The target is a DUF982 domain-containing protein from Fererhizobium litorale, possibly just one domain of it: MVLKVWDSPVVFVDGKGIETITSTSSALRYLIENWAPDCGPLHLMAREVCMDVLEDLADREDARAAFVAAIEELGGTLMQ

The starting binder is a nanobody: EVQLVESGGGLVQAGGSLRLSCVASGIDILSALMAWYRQPPGNERDWVATIYKSLTEYADSVKGRFTVSRDNAKNTLYLQMNSLEPEDTATYYCWDYRKDIWGQGTLVTVSS

Predicted complex (target, then binder):
């Protein structure tokens, strides 16, 4: 259980405005809600890493790193 | 301290094969989220492949020709490159997503 909150949030701009994601559970929800059949491979990889983290099979900061890669693949603009 | 050292690059004819190595220290490559990137001359770095545990993903341009693997005993990540094309000419880098660390790169030149 738990949200698996990250040491620092990921803040980025997408088509809807500024998004702030602070945890693995929120990241997974974002990835699922913004999924399309032609999403890139890093989107899929990030979902797998997030699921592992939520099952205590991976480090939460790995999910953060995978999520950042997926946002960059999606064309999102990362902010600090 | 984390270090990544790429090797195995060189000159190869189109249609040939090479295997690149990335020896890691300071991290356990078995559990790491790792990638290969490449930088063609005068261009930006392009994503090539990512490996996480048993999962691998590839850029469309290399799918079916390149294979990522690792040897946990040697803490080494591999990139097997087959059916090489001149467009594959680049400096190849391995990357650790979480540590945000690049290797020094290894040059692959594919001649026609």
């Amino acid at each position: 259980m738990v949200l698996k909150v990250w040491d620092s949030p990921v803040v980025f701009v997408d088509g809807k405005g500024i998004e702030t994601i602070t945890s693995t559970s929120s990241a997974l929800r974002y990835l699922i809600e913004n999924w399309a059949p032609d999403c890139g491979p890093l989107h899929l990889m990030a979902r797998e890493v997030c699921m592992d983290v939520l099952e205590d099979l991976a480090d939460r900061e790995d999910a953060r790193a995978a999520f950042v890669a997926a946002i960059e693949e999606l064309g999102g603009t990362l902010m600090q | 301290e984390v270090q990544l050292v790429e090797s195995g690059g060189g000159l190869v004819q189109a249609g040939g094969s090479l295997r690149l190595s990335c020896v890691a220290s300071g991290i356990d490559i078995l559990s790491a989220l790792m990638a290969w990137y490449r930088q063609p001359p005068g261009n930006e770095r392009d994503w090539v492949a990512t490996i996480y545990k048993s999962l691998t993903e590839y850029a469309d341009s290399v799918k079916g020709r390149f294979t990522v693997s690792r040897d946990n005993a040697k803490n080494t990540l591999y990139l097997q490159m087959n059916s090489l094309e001149p467009e594959d000419t680049a400096t190849y880098y391995c990357w650790d997503y979480r540590k945000d660390i690049w290797g020094q790169g290894t040059l692959v030149t594919v001649s026609s």

The site is mostly helical. A hydrophobic patch of target residues Pro41, Leu42, Met45, Val49, Ala65, Ala66 and Ala69 is bordered by the acidic Glu48, Asp52, Glu61, Asp62 and Glu72, with a loop at Leu57 to Asp59 alongside. The nanobody meets it with its CDRs and framework Trp47. Numbering runs sequentially along each chain and follows no antibody scheme, and every substitution is in the nanobody. All structures and outcomes here are computed, and none has been tested at the bench.

Round 1 changes leucine 33 to phenylalanine in CDR1, where the leucine rests against the target's Met45 and Ala66. The variant scores above the start and becomes the running best. Phe33 keeps those contacts and also reaches Asp62 and Ala65, so the larger ring probably covers the patch more fully.

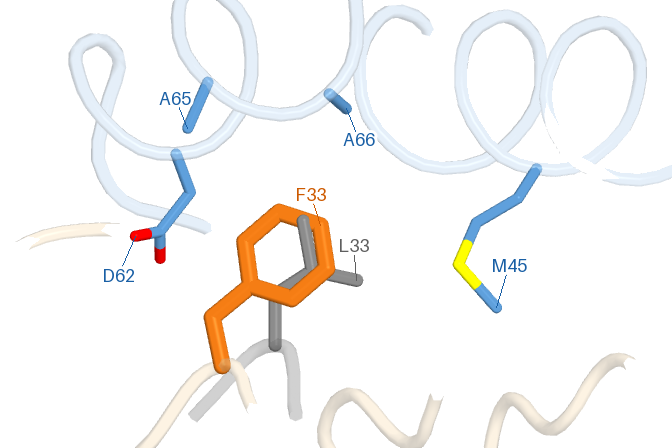
Leucine 33 (gray) to phenylalanine (orange), with target Met45, Asp62, Ala65 and Ala66 in blue. Each close-up shows one of several predicted models, with close polar atoms joined by dashes; the description keeps to bonds found in a majority of the models.

Round 2 makes two substitutions in CDR2, lysine 53 to arginine and glutamate 57 to tryptophan. The lysine hydrogen-bonds to the backbone of target Leu57, and the glutamate lies against Pro41 and Met45. The pair is predicted to be beneficial and is kept. Arg53 forms a salt bridge with target Asp52 and leans on Leu57, while Trp57 covers Met45 and Glu48 and hydrogen-bonds to the latter. The nanobody's Tyr97 also gains Met45. Removing a carboxylate beside an acidic surface makes sense, but either change could be responsible.

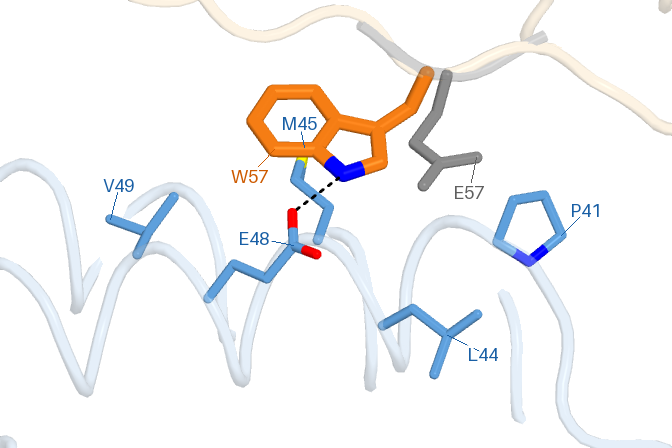
Glutamate 57 to tryptophan, with target Pro41, Met45, Glu48 and Val49.

Round 3 combines phenylalanine 33 to alanine, tryptophan 57 to glutamate, arginine 98 to threonine and aspartate 100 to glutamate. Both rings sit on target Met45. In CDR3, Arg98 pairs with the target's Asp59 and Asp62 and lies along Glu61, while Asp100 has no consistent partner. The variant scores far below the running best, with no reliable binding mode. Lost hydrophobic surface and added net negative charge may both contribute.

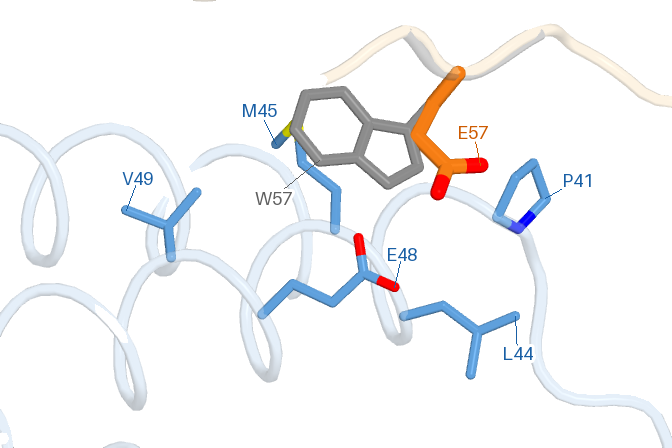
Tryptophan 57 to glutamate, overlaid on the earlier pose, with target Met45, Glu48 and Val49.

Round 4 tries arginine 98 to lysine alone, at the position bridging target Asp59 and Asp62. This is predicted to be strongly deleterious, and the nanobody can no longer be placed with confidence. Charge alone is evidently insufficient here; this design may depend on the reach and hydrogen-bonding geometry of the guanidinium group.

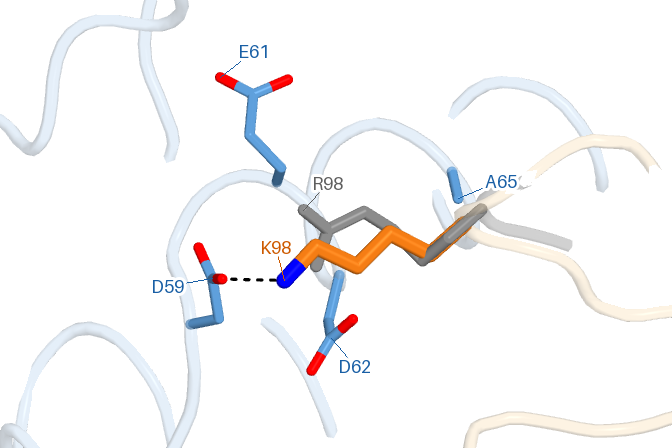
Arginine 98 to lysine, with target Asp59, Glu61, Asp62 and Ala65.

Round 5 changes tyrosine 52 to glutamate, arginine 53 to leucine, tyrosine 58 to methionine and tyrosine 97 to phenylalanine. Tyr52 lies on the target's Val49, Ala58 and Asp62, hydrogen-bonding to the last, and Arg53 pairs with target Asp52. Tyr58 only grazes Pro41, and Tyr97 covers Met45 and Ala65. The set scores far below the running best and yields no trustworthy complex. Adding an acid and removing a base beside target aspartates is one plausible cause among several.

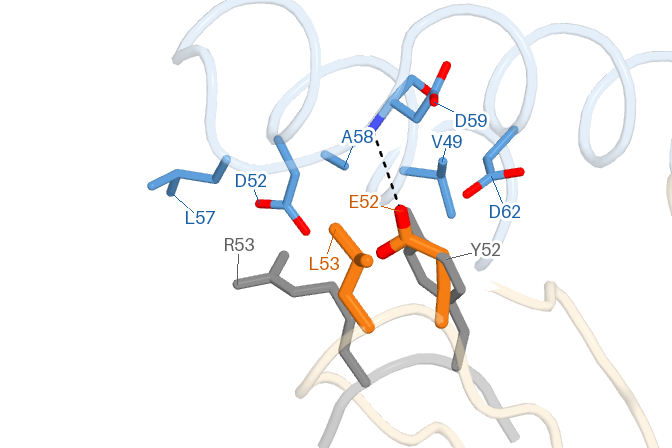
Tyrosine 52 to glutamate and arginine 53 to leucine, with target Val49, Asp52, Leu57 and Asp62.

Round 6 pairs tryptophan 57 to phenylalanine with arginine 98 to asparagine, replacing side chains that engage target Met45 and Glu48, and Asp59 and Asp62, respectively. The prediction is strongly deleterious, and the orientation becomes uncertain. Phenylalanine lacks the indole NH and asparagine cannot form a salt bridge, though losing Arg98 might be enough by itself.

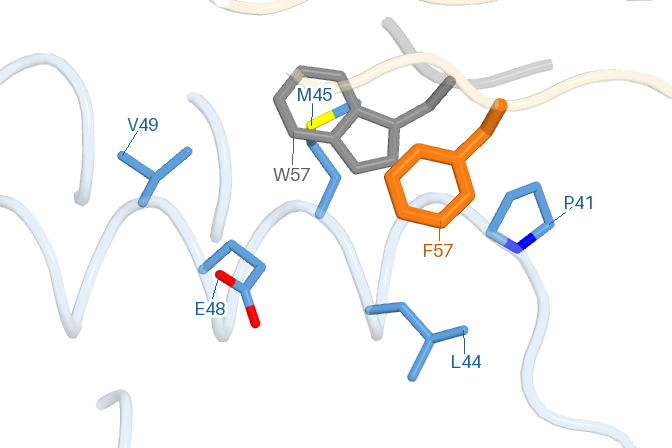
Tryptophan 57 to phenylalanine, with target Met45, Glu48 and Val49.

Round 7 brings together phenylalanine 33 to alanine, tyrosine 52 to histidine, leucine 55 to glutamate and arginine 98 to asparagine. Phe33, Tyr52 and Arg98 all meet target Asp62, while Leu55 just brushes the target's Glu48 and Asp52. This variant scores far below the running best, without a dependable pose. It disturbs the packing around Asp62 and puts an acid beside acids, so the cause cannot be narrowed down.

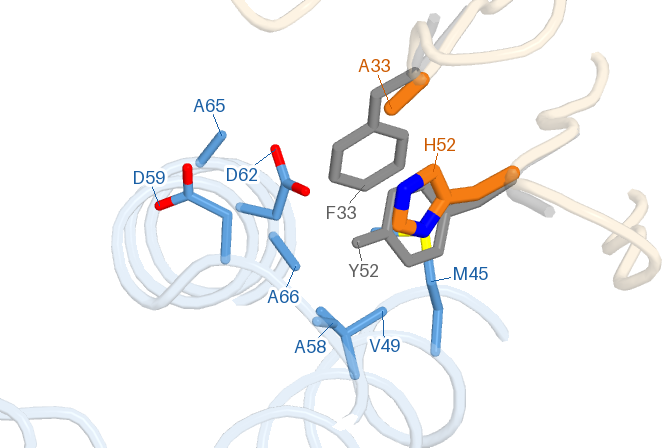
Tyrosine 52 to histidine and phenylalanine 33 to alanine, overlaid on the earlier pose, with target Met45, Val49, Asp62 and Ala66.

Round 8 tests tyrosine 52 to aspartate, replacing the ring that spans target Val49, Ala58 and Asp62. It is predicted to be strongly deleterious. The new carboxylate sits close to target Asp62 and no longer reaches Val49. The nanobody's Trp47 and Leu55 pick up contacts, but its Phe33 leaves Met45 and its Arg53 loses its salt bridge. Charge repulsion and lost hydrophobic cover are the likely reasons.

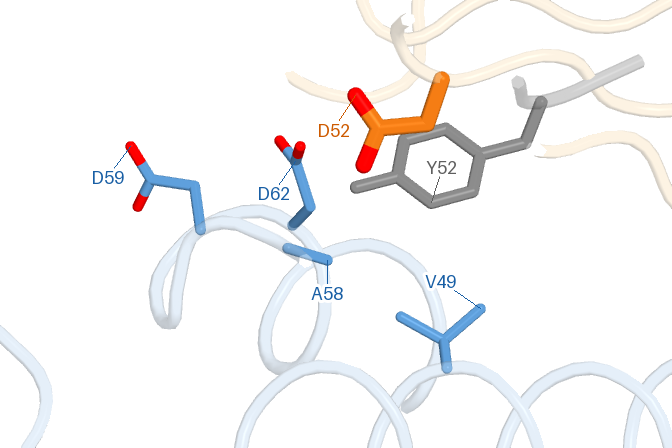
Tyrosine 52 to aspartate, with target Val49, Ala58, Asp59 and Asp62.

Round 9 isolates tyrosine 97 to phenylalanine, on the ring lying against target Met45 and Ala65. The result scores far below the running best, and no convincing complex emerges. Only a hydroxyl is removed, and it had no evident hydrogen bond to the target, so the contacts do not explain this.

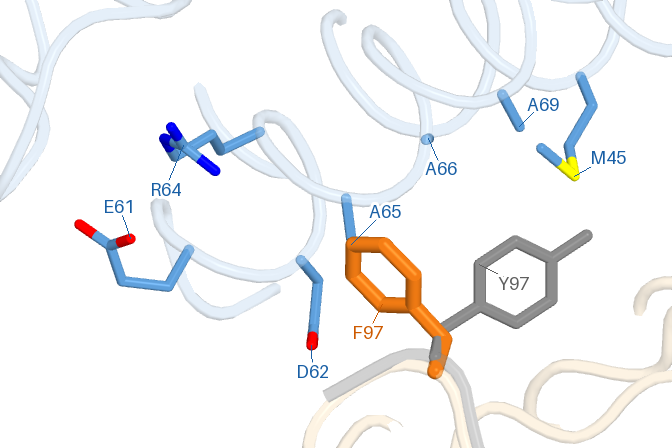
Tyrosine 97 to phenylalanine, overlaid on the earlier pose, with target Met45, Asp62, Ala65 and Ala69.

Round 10 changes tryptophan 57 to methionine, where the indole covers target Met45 and hydrogen-bonds to Glu48. The substitution is predicted to be strongly deleterious. Met57 keeps only Met45, while the nanobody's Arg53 loses its salt bridge and its Tyr97 leaves Ala65. Tryptophan's broad, rigid ring and NH donor probably help seat the whole interface.

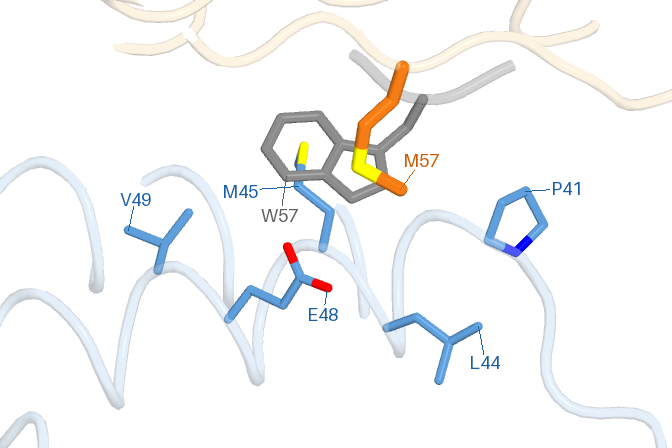
Tryptophan 57 to methionine, with target Met45, Glu48 and Val49.

Round 11 combines tyrosine 58 to leucine, at the fringe by target Pro41, with arginine 98 to methionine, facing Asp59 and Asp62. It scores far below the running best, with the binding mode unresolved. Methionine is long but uncharged, and the lysine result makes position 98 the likelier cause.

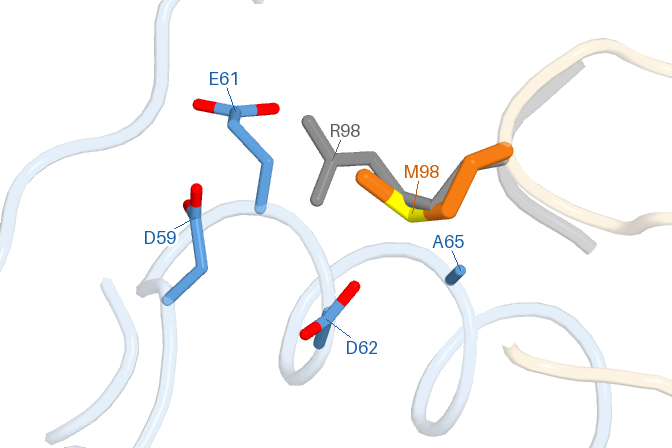
Arginine 98 to methionine, overlaid on the earlier pose, with target Asp59, Glu61 and Asp62.

Round 12 takes leucine 55 to arginine in CDR2, where the leucine makes only glancing contact with the target's Glu48 and Asp52. The change is predicted to be beneficial and joins the running best. Arg55 forms salt bridges with both acids. That apparently outweighs losses elsewhere: the nanobody's Phe33 lets go of Ala65, its Tyr52 of Ala58 and its Arg98 of Asp59.

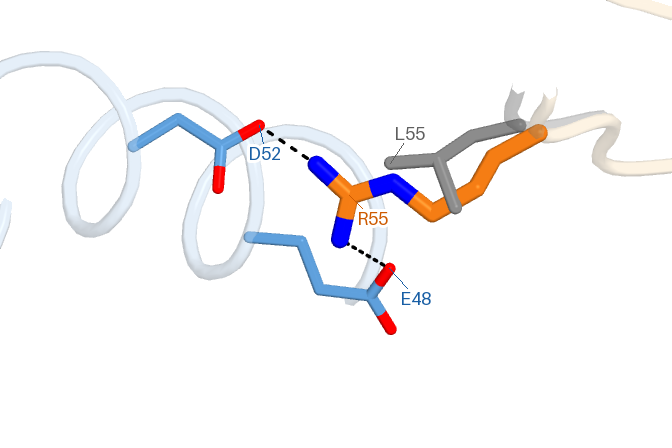
Leucine 55 to arginine, with target Glu48 and Asp52.

Round 13 changes methionine 34 to leucine, a CDR1 position with no consistent target contact. The variant scores above the running best and replaces it. Leu34 stays clear of the target too, although the nanobody's Tyr52 regains Ala58. This position usually points into the nanobody's core, so the effect may be indirect.

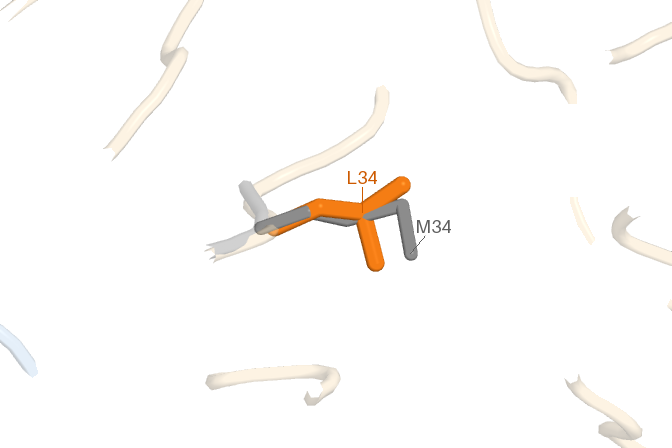
Methionine 34 to leucine, with no target residue near enough to show.

Round 14 tries arginine 98 to valine, at a point where the arginine pairs only with target Asp62. It scores below the running best. Val98 merely skims Asp62 and Ala65, and the lost salt bridge probably accounts for the drop. A pose survives this time, perhaps because Arg55 now provides another anchor.

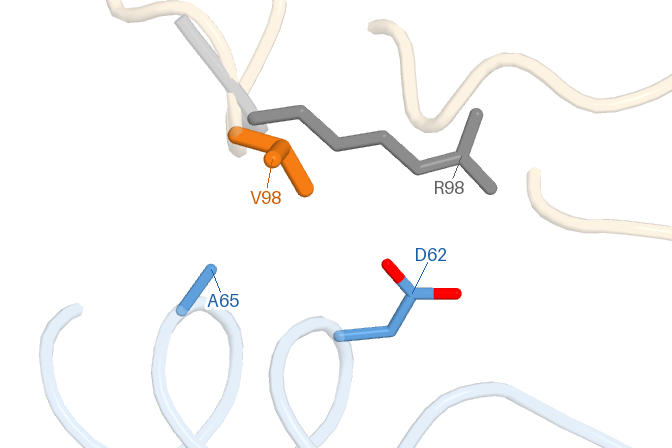
Arginine 98 to valine, with target Asp62 and Ala65.

Round 15 couples arginine 53 to lysine with tyrosine 97 to asparagine. The arginine engages the target's Asp52 and Leu57, and the tyrosine its Met45 and Ala65. Together they are predicted to be deleterious. Lys53 touches only Ala58, Asn97 hardly reaches Ala65, and the nanobody's Tyr52 and Trp57 lose some packing. Either the missing salt bridge or the missing ring could be responsible.

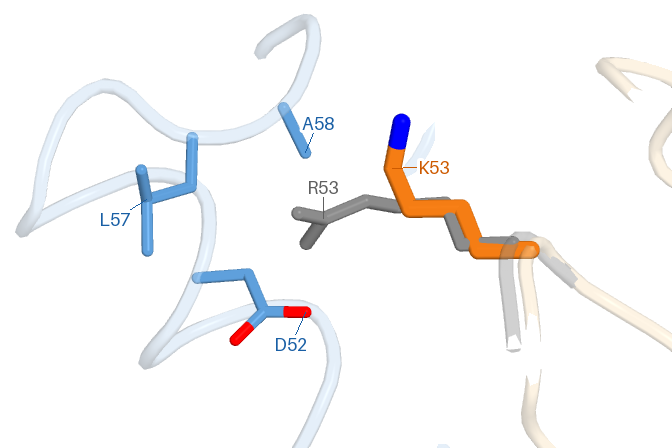
Arginine 53 to lysine, with target Asp52, Leu57 and Ala58.

Round 16 changes tyrosine 52 to asparagine, again at the contact with target Val49, Ala58 and Asp62. This scores far below the running best. Asn52 only brushes Ala58 and Asp62. Despite some gains elsewhere, the nanobody's Phe33 leaves Met45 and its Arg53 loses its partners. Since a neutral amide also fares badly, lost nonpolar bulk probably mattered in the aspartate variant too.

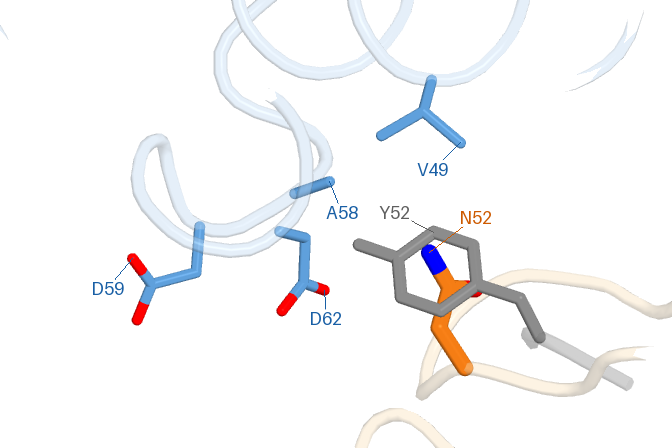
Tyrosine 52 to asparagine, with target Val49, Ala58, Asp59 and Asp62.

Round 17 makes four substitutions: tyrosine 52 to leucine, tyrosine 97 to phenylalanine, arginine 98 to valine and aspartate 100 to arginine. Tyr52 and Arg98 both engage target Asp62, Tyr97 covers Met45 and Ala65, and Asp100 has no steady partner. The combination is predicted to be beneficial and becomes the running best. Leu52 holds Val49 and Asp62, Phe97 lies on Met45 and Ala69, Val98 makes only light contact, and Arg100 forms a salt bridge with target Glu72. The nanobody's Phe33 regains Ala65 and its Trp57 shifts toward Val49, while Arg53 leaves the target's Asp52 and Leu57.

Phe97 and Val98 each scored below the running best when tried alone, so context clearly matters. The new bridge may give CDR3 an alternative anchor, but no variant isolates it.

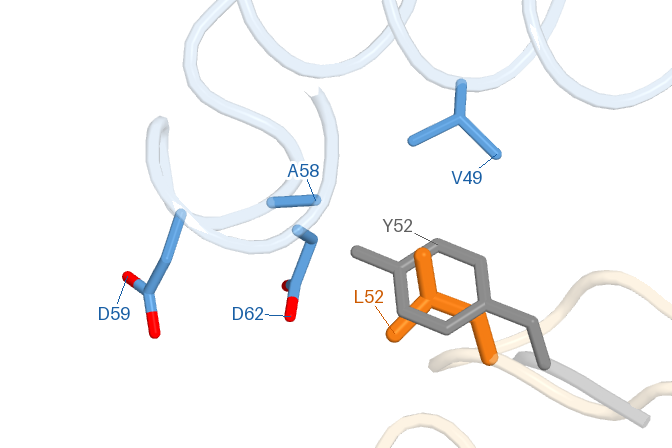
Tyrosine 52 to leucine, with target Val49, Ala58, Asp59 and Asp62.

Round 18 changes leucine 52 to asparagine, where the leucine sits against target Val49 and Asp62. The variant scores below the running best. Asn52 scarcely reaches either, and the nanobody's Arg55 loses some packing, although its Ser54 gains a hydrogen bond to the backbone of target Leu57. The side chains are similar in size, which suggests that nonpolar character matters here.

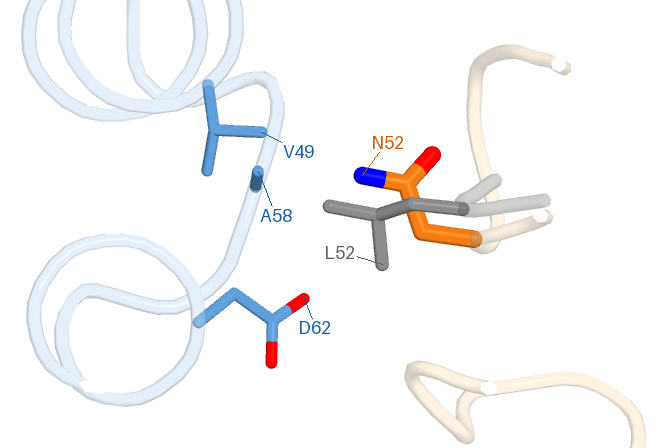
Leucine 52 to asparagine, with target Val49, Ala58 and Asp62.

Round 19 combines phenylalanine 33 to leucine, arginine 55 to methionine, tryptophan 57 to glutamate and arginine 100 to glutamate. The rings flank target Met45, Arg55 pairs with the target's Glu48 and Asp52, and Arg100 with Glu72. The set is predicted to be strongly deleterious and leaves no credible pose. Reduced packing and a swing toward negative charge probably both count.

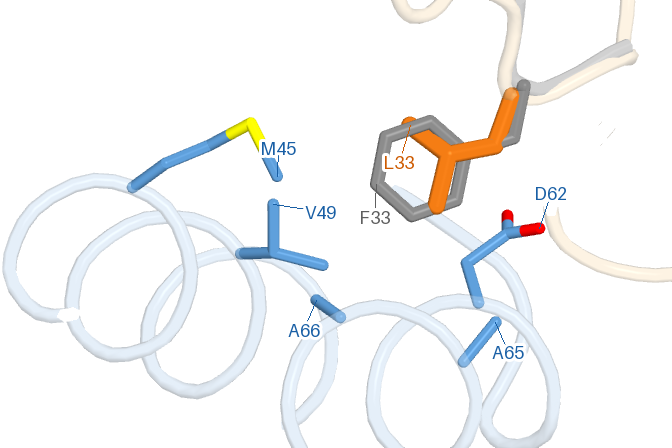
Phenylalanine 33 to leucine, overlaid on the earlier pose, with target Met45, Asp62, Ala65 and Ala66.

The best design overall comes from round 17, scores far above the start and has a confidently predicted interface: EVQLVESGGGLVQAGGSLRLSCVASGIDILSAFLAWYRQPPGNERDWVATILRSRTWYADSVKGRFTVSRDNAKNTLYLQMNSLEPEDTATYYCWDFVKRIWGQGTLVTVSS

It carries Phe33, Leu34, Leu52, Arg53, Arg55, Trp57, Phe97, Val98 and Arg100. In its modelled complex, Arg53 rests on target Ala58 and forms a salt bridge with Asp59.

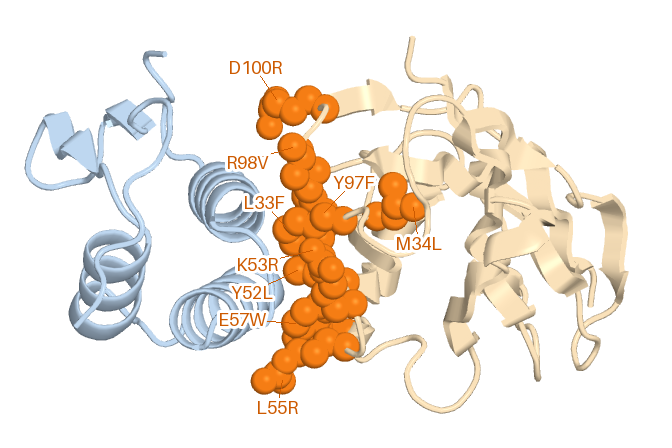
The whole complex, with the target pale blue, the nanobody pale orange and side chains that differ from the start as orange spheres.

For this target, the predictions favor a hydrophobic center ringed by positive charge. The nanobody's Phe33, Trp57 and an aromatic ring at 97 surround target Met45, with the tryptophan also hydrogen-bonding to Glu48. Its position 52 needs nonpolar bulk against Val49, supplied by tyrosine or, in the best design, leucine. Its Trp47 and Thr50, never varied, cover Pro41, Leu42 and Met45, and its Leu34 seems to help indirectly. At the rim, the predictions favor arginine at 55 for the target's Glu48 and Asp52, at 53 for the neighboring aspartates, and in CDR3 either at 98 for Asp62 or, alongside the other round 17 changes, at 100 for Glu72. They disfavor acids facing that rim, small polar residues at 52 and smaller side chains at 33 or 57. Even conservative swaps, such as lysine for arginine or phenylalanine for tyrosine, need checking in the design that will carry them.